# A nanobody against a DUF721 domain-containing protein

The starting design is a nanobody (VHH) modeled against a DUF721 domain-containing protein from Acidobacteriota. All structures and binding outcomes here are predictions from modeled interfaces, not measurements.

Target: MRPPGGFSPLEAAADGVLRRMSSGESALLWIQARWPRIVGEPLSRKIAPAALSGRRLTLSLLDPSWRKPVEAALPELEKKLAVELPRVRPWVVLRKGDA

Starting design: EVQLVESGGGLVQPGGSLRLSCAASGRTSSLPVMAWFRQAPGQEREFVAGIKVSTGNTLYADSVRGRFTNSRDNSKNTLYLQMNSLRAEDTAVYYCAASRRYSLDDIEGSSSYDYWGQGTLVTVSS

Co-folded model of the target and the binder:
């Protein structure tokens, strides 16, 4: 069982650098790389991080039938993201998926 | 029904400060997102700041970041906008807005918000 946080020494170092960066592209790439760990494997197949502009994180809905469960989960997801990326503290929005 | 009433506008010199309030009444438990917009004469309504009520998470337009602070007193159902280092271009009617949805497609678009106050005038002039 992996401990909470789950970082190898290299991942911890890279995470430290990304958490200090204000670049939207660097932070988005970090979120995308870690997405299943952040939201859990099942949810990671239903929504995807599509864009980050400043602090606004836009999620795409990949499965329209999951809109209600995803919307209900957004406040807790936003709290998790604030813990993972305390300098960014993403403001989460869910847009229609373009799939 | 939800009603939003803004107050705190007035005349202030450049570099001064004002604090706006937005009192919400009615069925306010279903307002997960609130925001401030402003409209100068001859301009379109412009997003200023937003807040997620349950988390306190805030978002600012680039033009006001670092000068304005959006906050909420949950016990009073009141949204505040602390405006510091005011400039002439901040002159506008300021509106409080609220949405029934947690996630908005376009948080900066006025059409994303369901409820609006009548506005309070802020004039920054020497």
């Amino acid at each position: 069982m992996r401990p909470p946080g789950g970082f190898s020494p290299l991942e911890a170092a890279a995470d430290g650098v990304l958490r200090r960066m204000s670049s939207g592209e660097s932070a988005l790439l970090w979120i995308q790389a870690r997405w299943p760990r952040i939201v859990g494997e099942p949810l990671s197949r239903k929504i995807a991080p599509a864009a980050l502009s400043g602090r606004r994180l836009t999620l795409s809905l990949l499965d329209p039938s999951w809109r209600k469960p995803v919307e209900a989960a957004l406040p807790e997801l936003e709290k998790k993201l604030a813990v993972e990326l305390p300098r960014v503290r993403p403001w989460v929005v869910l847009r229609k998926g373009d799939a | 029904e939800v009603q939003l009433v803004e107050s705190g506008g007035g005349l202030v010199q450049p570099g001064g400060s004002l604090r706006l309030s937005c009192a919400a009444s009615g069925r306010t438990s279903s307002l997960p997102v609130m925001a401030w917009f402003r409209q100068a004469p001859g301009q379109e309504r412009e997003f200023v700041a937003g807040i997620k009520v349950s988390t306190g998470n805030t978002l600012y337009a680039d033009s006001v970041r670092g000068r304005f602070t959006n906050s909420r007193d949950n016990s009073k159902n009141t949204l505040y906008l602390q405006m510091n280092s005011l400039r002439a271009e901040d002159t506008a009617v300021y509106y409080c807005a609220a949405s029934r949805r947690y996630s908005l497609d376009d948080i900066e678009g006025s059409s994303s918000y369901d409820y609006w106050g009548q506005g309070t005038l802020v004039t920054v002039s020497s």

Numbering is sequential along each chain, not an antibody scheme.

The nanobody sits across a target helix (L74, P75, E78, K79) and a strand (W91 to R95). Binder V33 in CDR1, K52 and L59 in CDR2, and I107 in CDR3 surround target W91. Target E78 forms a salt bridge with binder K52 and hydrogen bonds with T55, N57 and Y102, whose ring lies against target L74 and P75. Binder K52, N57 and S103 also bond to the target backbone at V92, P90 and L94, respectively.

## 1. Y102R

Y102R gives a large predicted loss. The CDR3 tyrosine rests on target L74 and P75 and bonds to E78, whereas the mutant cannot be placed reliably. Arginine could in principle pair with E78, but a flexible, charged chain is probably a poor substitute for a ring on this nonpolar patch.

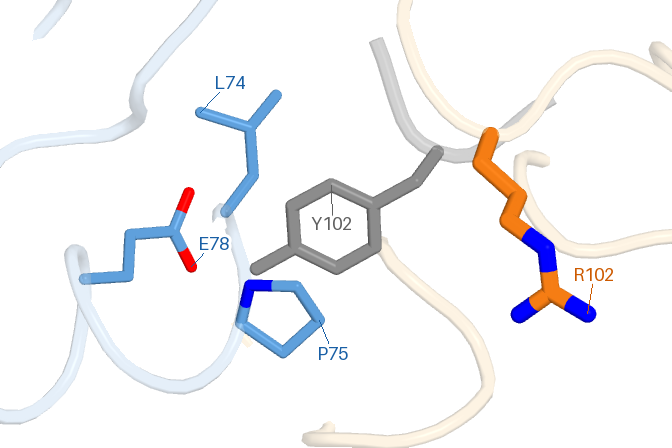
Y102R beside target L74, P75 and E78, with the old side chain gray, the new one orange and target residues blue. The close-ups each come from a single predicted structure, whose polar contacts are dashed; the text counts only contacts that most of the models share.

## 2. S103A/I107P

S103A/I107P ranks higher and becomes the current lead. In CDR3, alanine gives up serine's hydrogen bond to the target L94 backbone but packs against V93 and L94. Proline keeps isoleucine's contact with target R56 and trades W91 for V93. Binder R101 also gains a salt bridge to target E71, though it approaches the like-charged R67. Compact nonpolar residues may suit the strand, but the two changes cannot be credited separately.

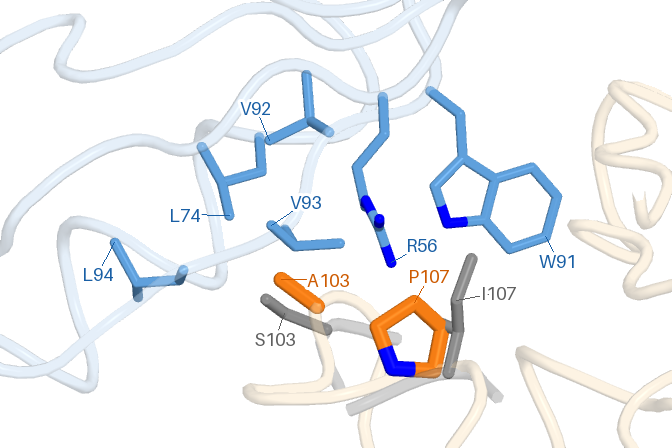
S103A/I107P with target R56, L74 and W91 to L94.

## 3. L104P

The predicted effect of L104P is positive, and the change is kept. Leucine's backbone bonds to that of target L94, while proline, lacking an amide hydrogen, only grazes V93. Neighboring binder A103 now makes a backbone bond to L94, and K52 packs against target E78, although the R101 salt bridge is lost. Proline may hold CDR3 in a shape that fits the strand.

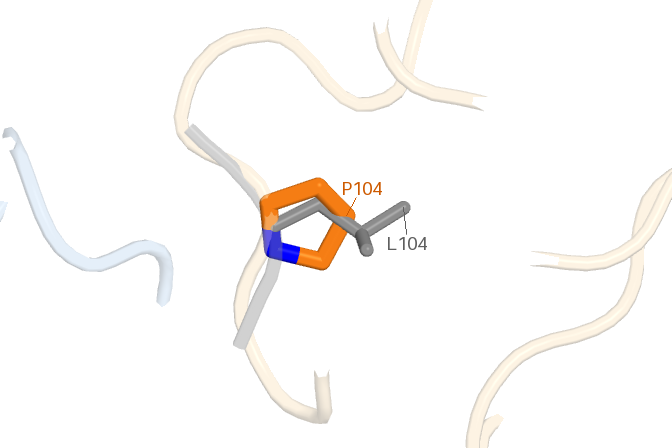
L104P, with no target residue near enough to be drawn.

## 4. L59E/Y102L/E108R

L59E/Y102L/E108R is strongly disfavored by the calculation. No dependable binding geometry emerges, so only the old contacts offer clues. The mutant puts a charge where L59 covers target W91, removes the ring from the helix, and introduces a positive residue near target R56. Any of these could contribute.

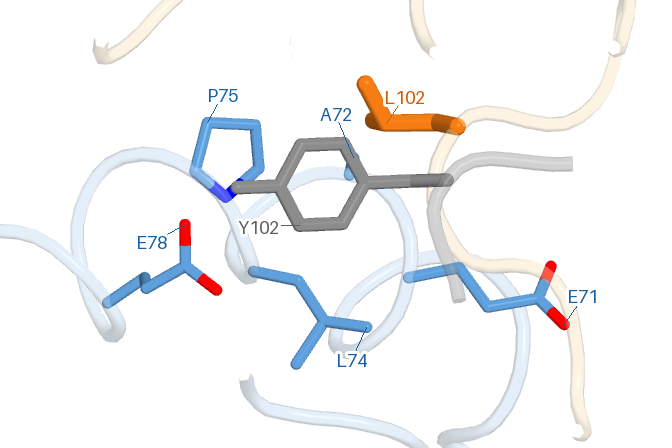
Y102L with target E71, A72, L74, P75 and E78.

## 5. Y102F

Y102F brings a predicted gain and is carried forward. Phenylalanine keeps the packing on target L74, P75 and E78 without the hydroxyl's bond to E78. Binder T55 regains a hydrogen bond to that glutamate, and N57 packs against E78 and W91. The ring appears to matter more than the hydroxyl, perhaps because CDR2 can satisfy E78.

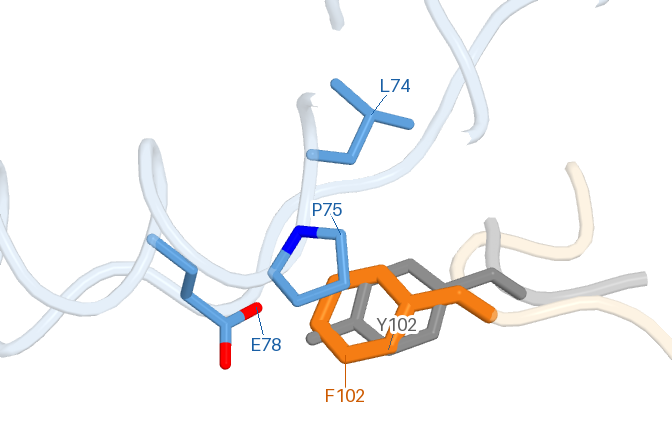
Y102F with target L74, P75 and E78.

## 6. G50T/F102M/D105S

G50T/F102M/D105S ranks lower than the current lead. Threonine adds packing on target W91, and serine settles against R95 and K96, which aspartate only brushes. Methionine, however, lies against target E71 and L74, abandoning P75 and E78, and binder T55 loses its bond to E78. A loosened hold on the helix may outweigh the added strand contacts.

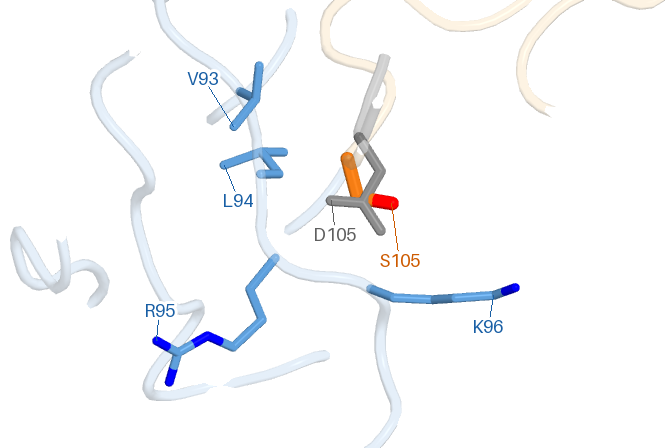
D105S with target V93, L94, R95 and K96.

## 7. G50E/T58S/F102H

For G50E/T58S/F102H, the predicted effect is sharply negative. Glutamate forms a salt bridge with target R56 and contacts W91, while serine preserves threonine's backbone bond to R55. The more polar histidine loses phenylalanine's helix packing and merely skims target E71, and binder T55 and N57 each lose a contact with E78. The new salt bridge does not rescue the combination.

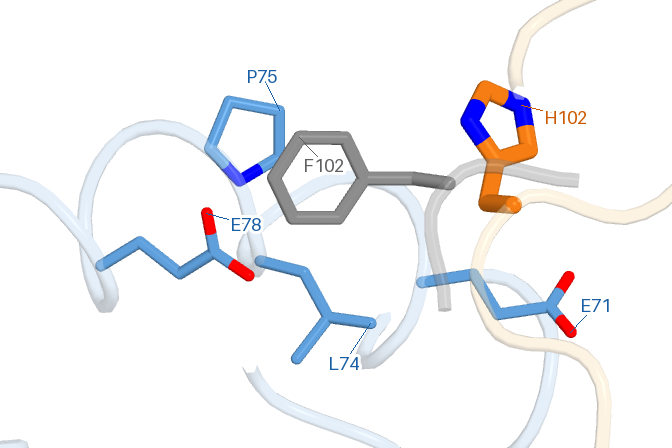
F102H with target E71, L74, P75 and E78.

## 8. V33I

V33I leaves the ranking essentially unchanged, and the current lead stays. Both side chains pack against target W91, so this CDR1 position seems to have room for an extra carbon without profiting from it.

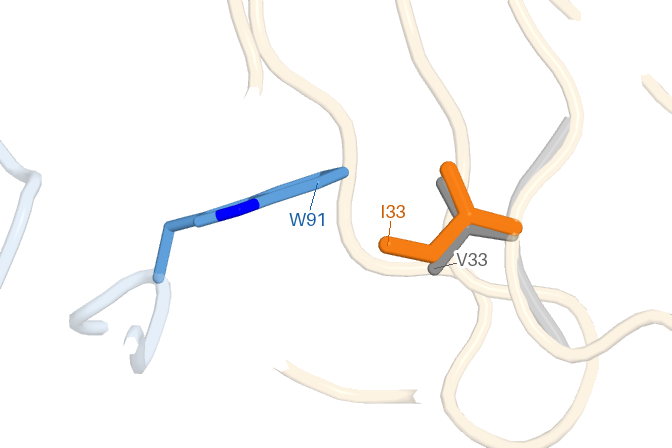
V33I beside target W91.

## 9. V33L/K52H/N57R

A large predicted loss follows V33L/K52H/N57R. Leucine still meets target W91. Histidine hydrogen-bonds to E78 but lacks lysine's salt bridge and its bond to the V92 backbone. Arginine forfeits asparagine's bonds to target R55, E78 and P90 and brings positive charge close to R55 and R89. The damaged polar network and charge repulsion are plausible causes.

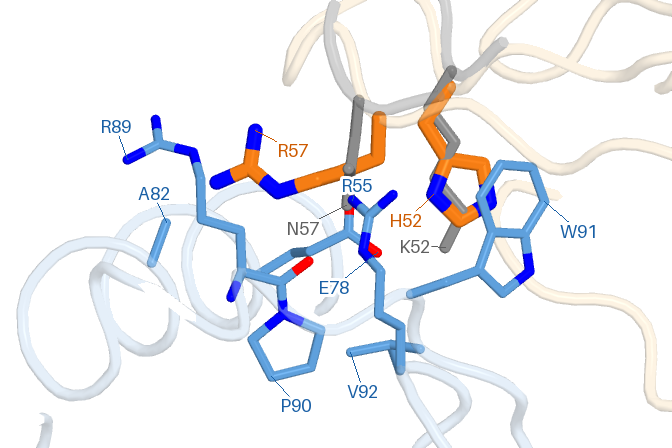
N57R and K52H with target R55, E78, A82 and R89 to V92.

## 10. V33I/F102L/D105E

V33I/F102L/D105E is disfavored by the calculation. Isoleucine keeps the contact with target W91, and glutamate reaches R95 and K96, bonding to the K96 backbone. Leucine shifts from the ring's helix site to target E71, and binder T55 and N57 again lose contacts with E78. Since V33I alone is neutral, suspicion falls on the CDR3 changes, especially the missing ring.

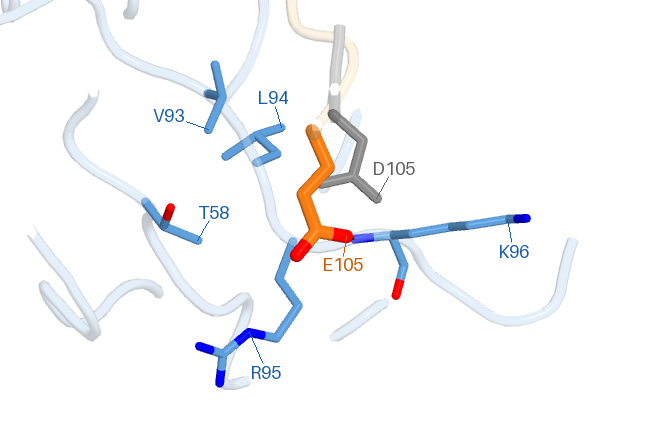
D105E with T58 and V93 to K96 of the target.

## 11. L59I/F102W/P107T

The predicted effect of L59I/F102W/P107T is negative. Isoleucine retains the contact with target W91, and tryptophan covers the same helix residues as phenylalanine. Threonine hydrogen-bonds to W91 but loses proline's packing on R56 and V93, while binder N57 slips off W91. Lost packing or a more flexible loop could be responsible, and tryptophan's own effect is unresolved.

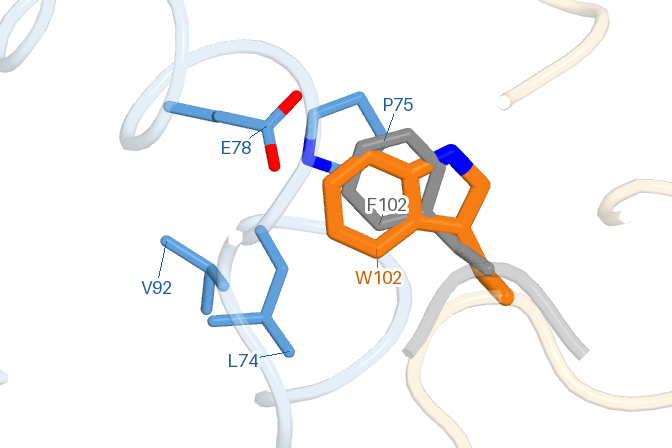
F102W with target L74, P75, E78 and V92.

## 12. V33L/D105E/E108D

V33L/D105E/E108D is favored by the calculation and becomes the current lead. Leucine maintains the packing on target W91, and E105 turns a glancing contact into packing against R95. Binder D108 forms a salt bridge with target R56, where the longer glutamate has no persistent contact. Binder T55 also gains contact with target P75. Acids should suit this basic edge, though no change is tested alone.

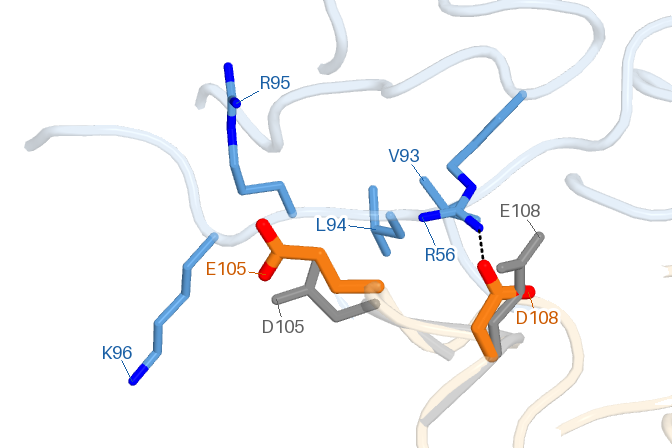
D105E and E108D with target R56 and V93 to K96.

## 13. N57W

N57W produces a predicted loss. Tryptophan lies against target E78 and A82 but makes none of asparagine's hydrogen bonds to R55, E78 and the P90 backbone. Binder T55 also loses its hold on P75 and its bond to E78. This CDR2 position appears to need compact hydrogen bonding more than bulk.

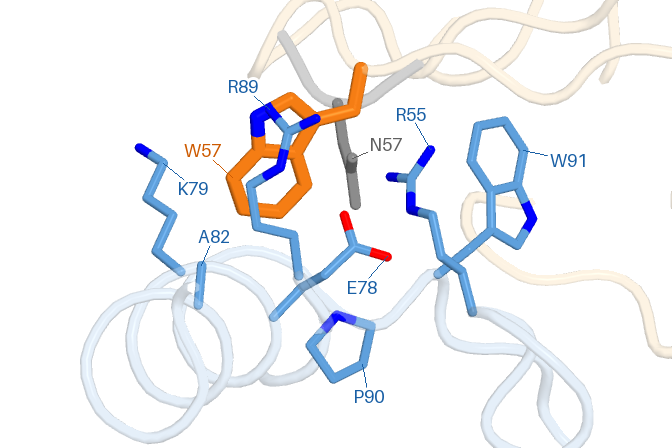
N57W with target R55, E78, K79, A82 and R89 to W91.

## 14. T58V

T58V has no appreciable predicted effect and is not retained. Both residues bond to target R55 through their backbone, which probably makes the threonine hydroxyl dispensable.

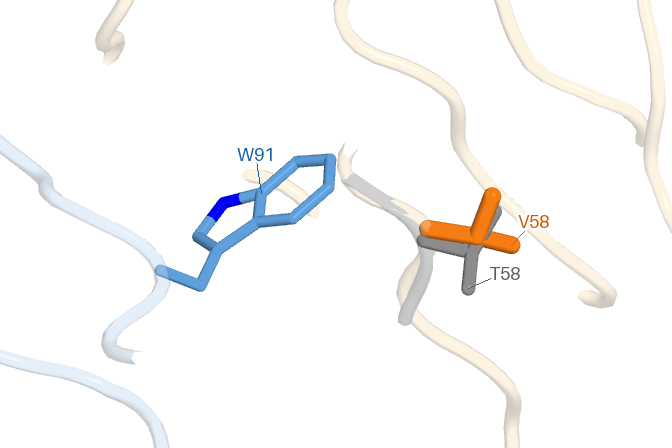
Binder change T58V with target W91.

## 15. E105L

E105L ranks level with the current lead, which is kept. Leucine packs against target R95 as glutamate does, suggesting that this contact depends little on negative charge.

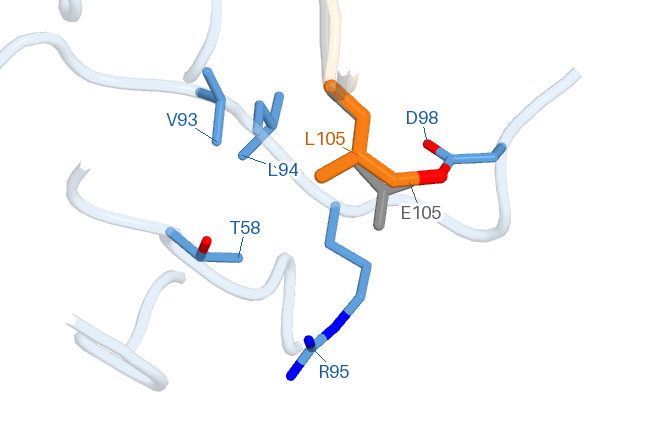
E105L with T58, V93, L94, R95 and D98 of the target.

## 16. F102Y

F102Y gives neither a clear predicted gain nor a loss, so phenylalanine stays. Tyrosine keeps the helix packing and bonds to target E78, while binder T55 loses its bond to E78 and N57 its packing there. These effects may cancel. Phenylalanine's earlier advantage thus seems to depend on the surrounding sequence.

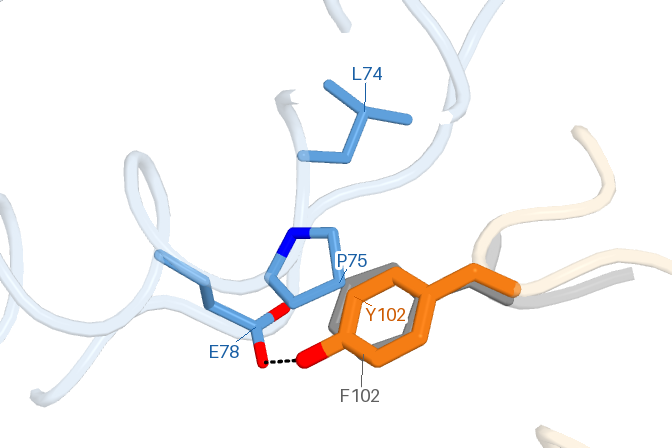
F102Y with target L74, P75 and E78.

## What the target wants

The best design is mutant 12, which carries V33L/Y102F/S103A/L104P/D105E/I107P/E108D. It ranks far higher than the start, and its interface is modeled with confidence.

Final design: EVQLVESGGGLVQPGGSLRLSCAASGRTSSLPLMAWFRQAPGQEREFVAGIKVSTGNTLYADSVRGRFTNSRDNSKNTLYLQMNSLRAEDTAVYYCAASRRFAPEDPDGSSSYDYWGQGTLVTVSS

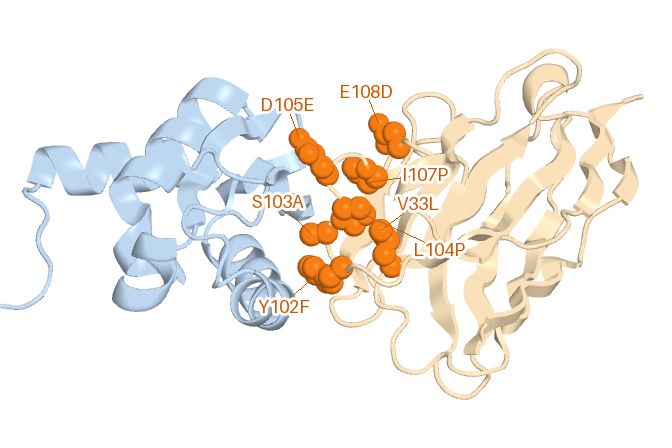
The final complex, with the target pale blue, the binder pale orange and side chains that differ from the start as orange spheres.

The predictions favor phenylalanine or tyrosine at binder position 102, covering target L74 and P75. They favor keeping binder K52, T55 and N57 as a polar network around target E78, with nonpolar side chains at 33 and 59 against W91. Along the target strand, the preferred CDR3 has compact A103, P104 and P107, with D108 paired to target R56, although only P104 is tested alone. Binder positions 58 and 105 are more permissive, accepting valine and leucine, respectively.

The calculations argue against arginine at binder 102 and tryptophan at 57. Less certainly, because the evidence comes from combined changes, they disfavor leucine, methionine or histidine at 102, histidine at 52, and added positive charge near target R55, R56 and R89. In these models, extra contacts elsewhere do not make up for disturbing the ring on the helix or the network around E78.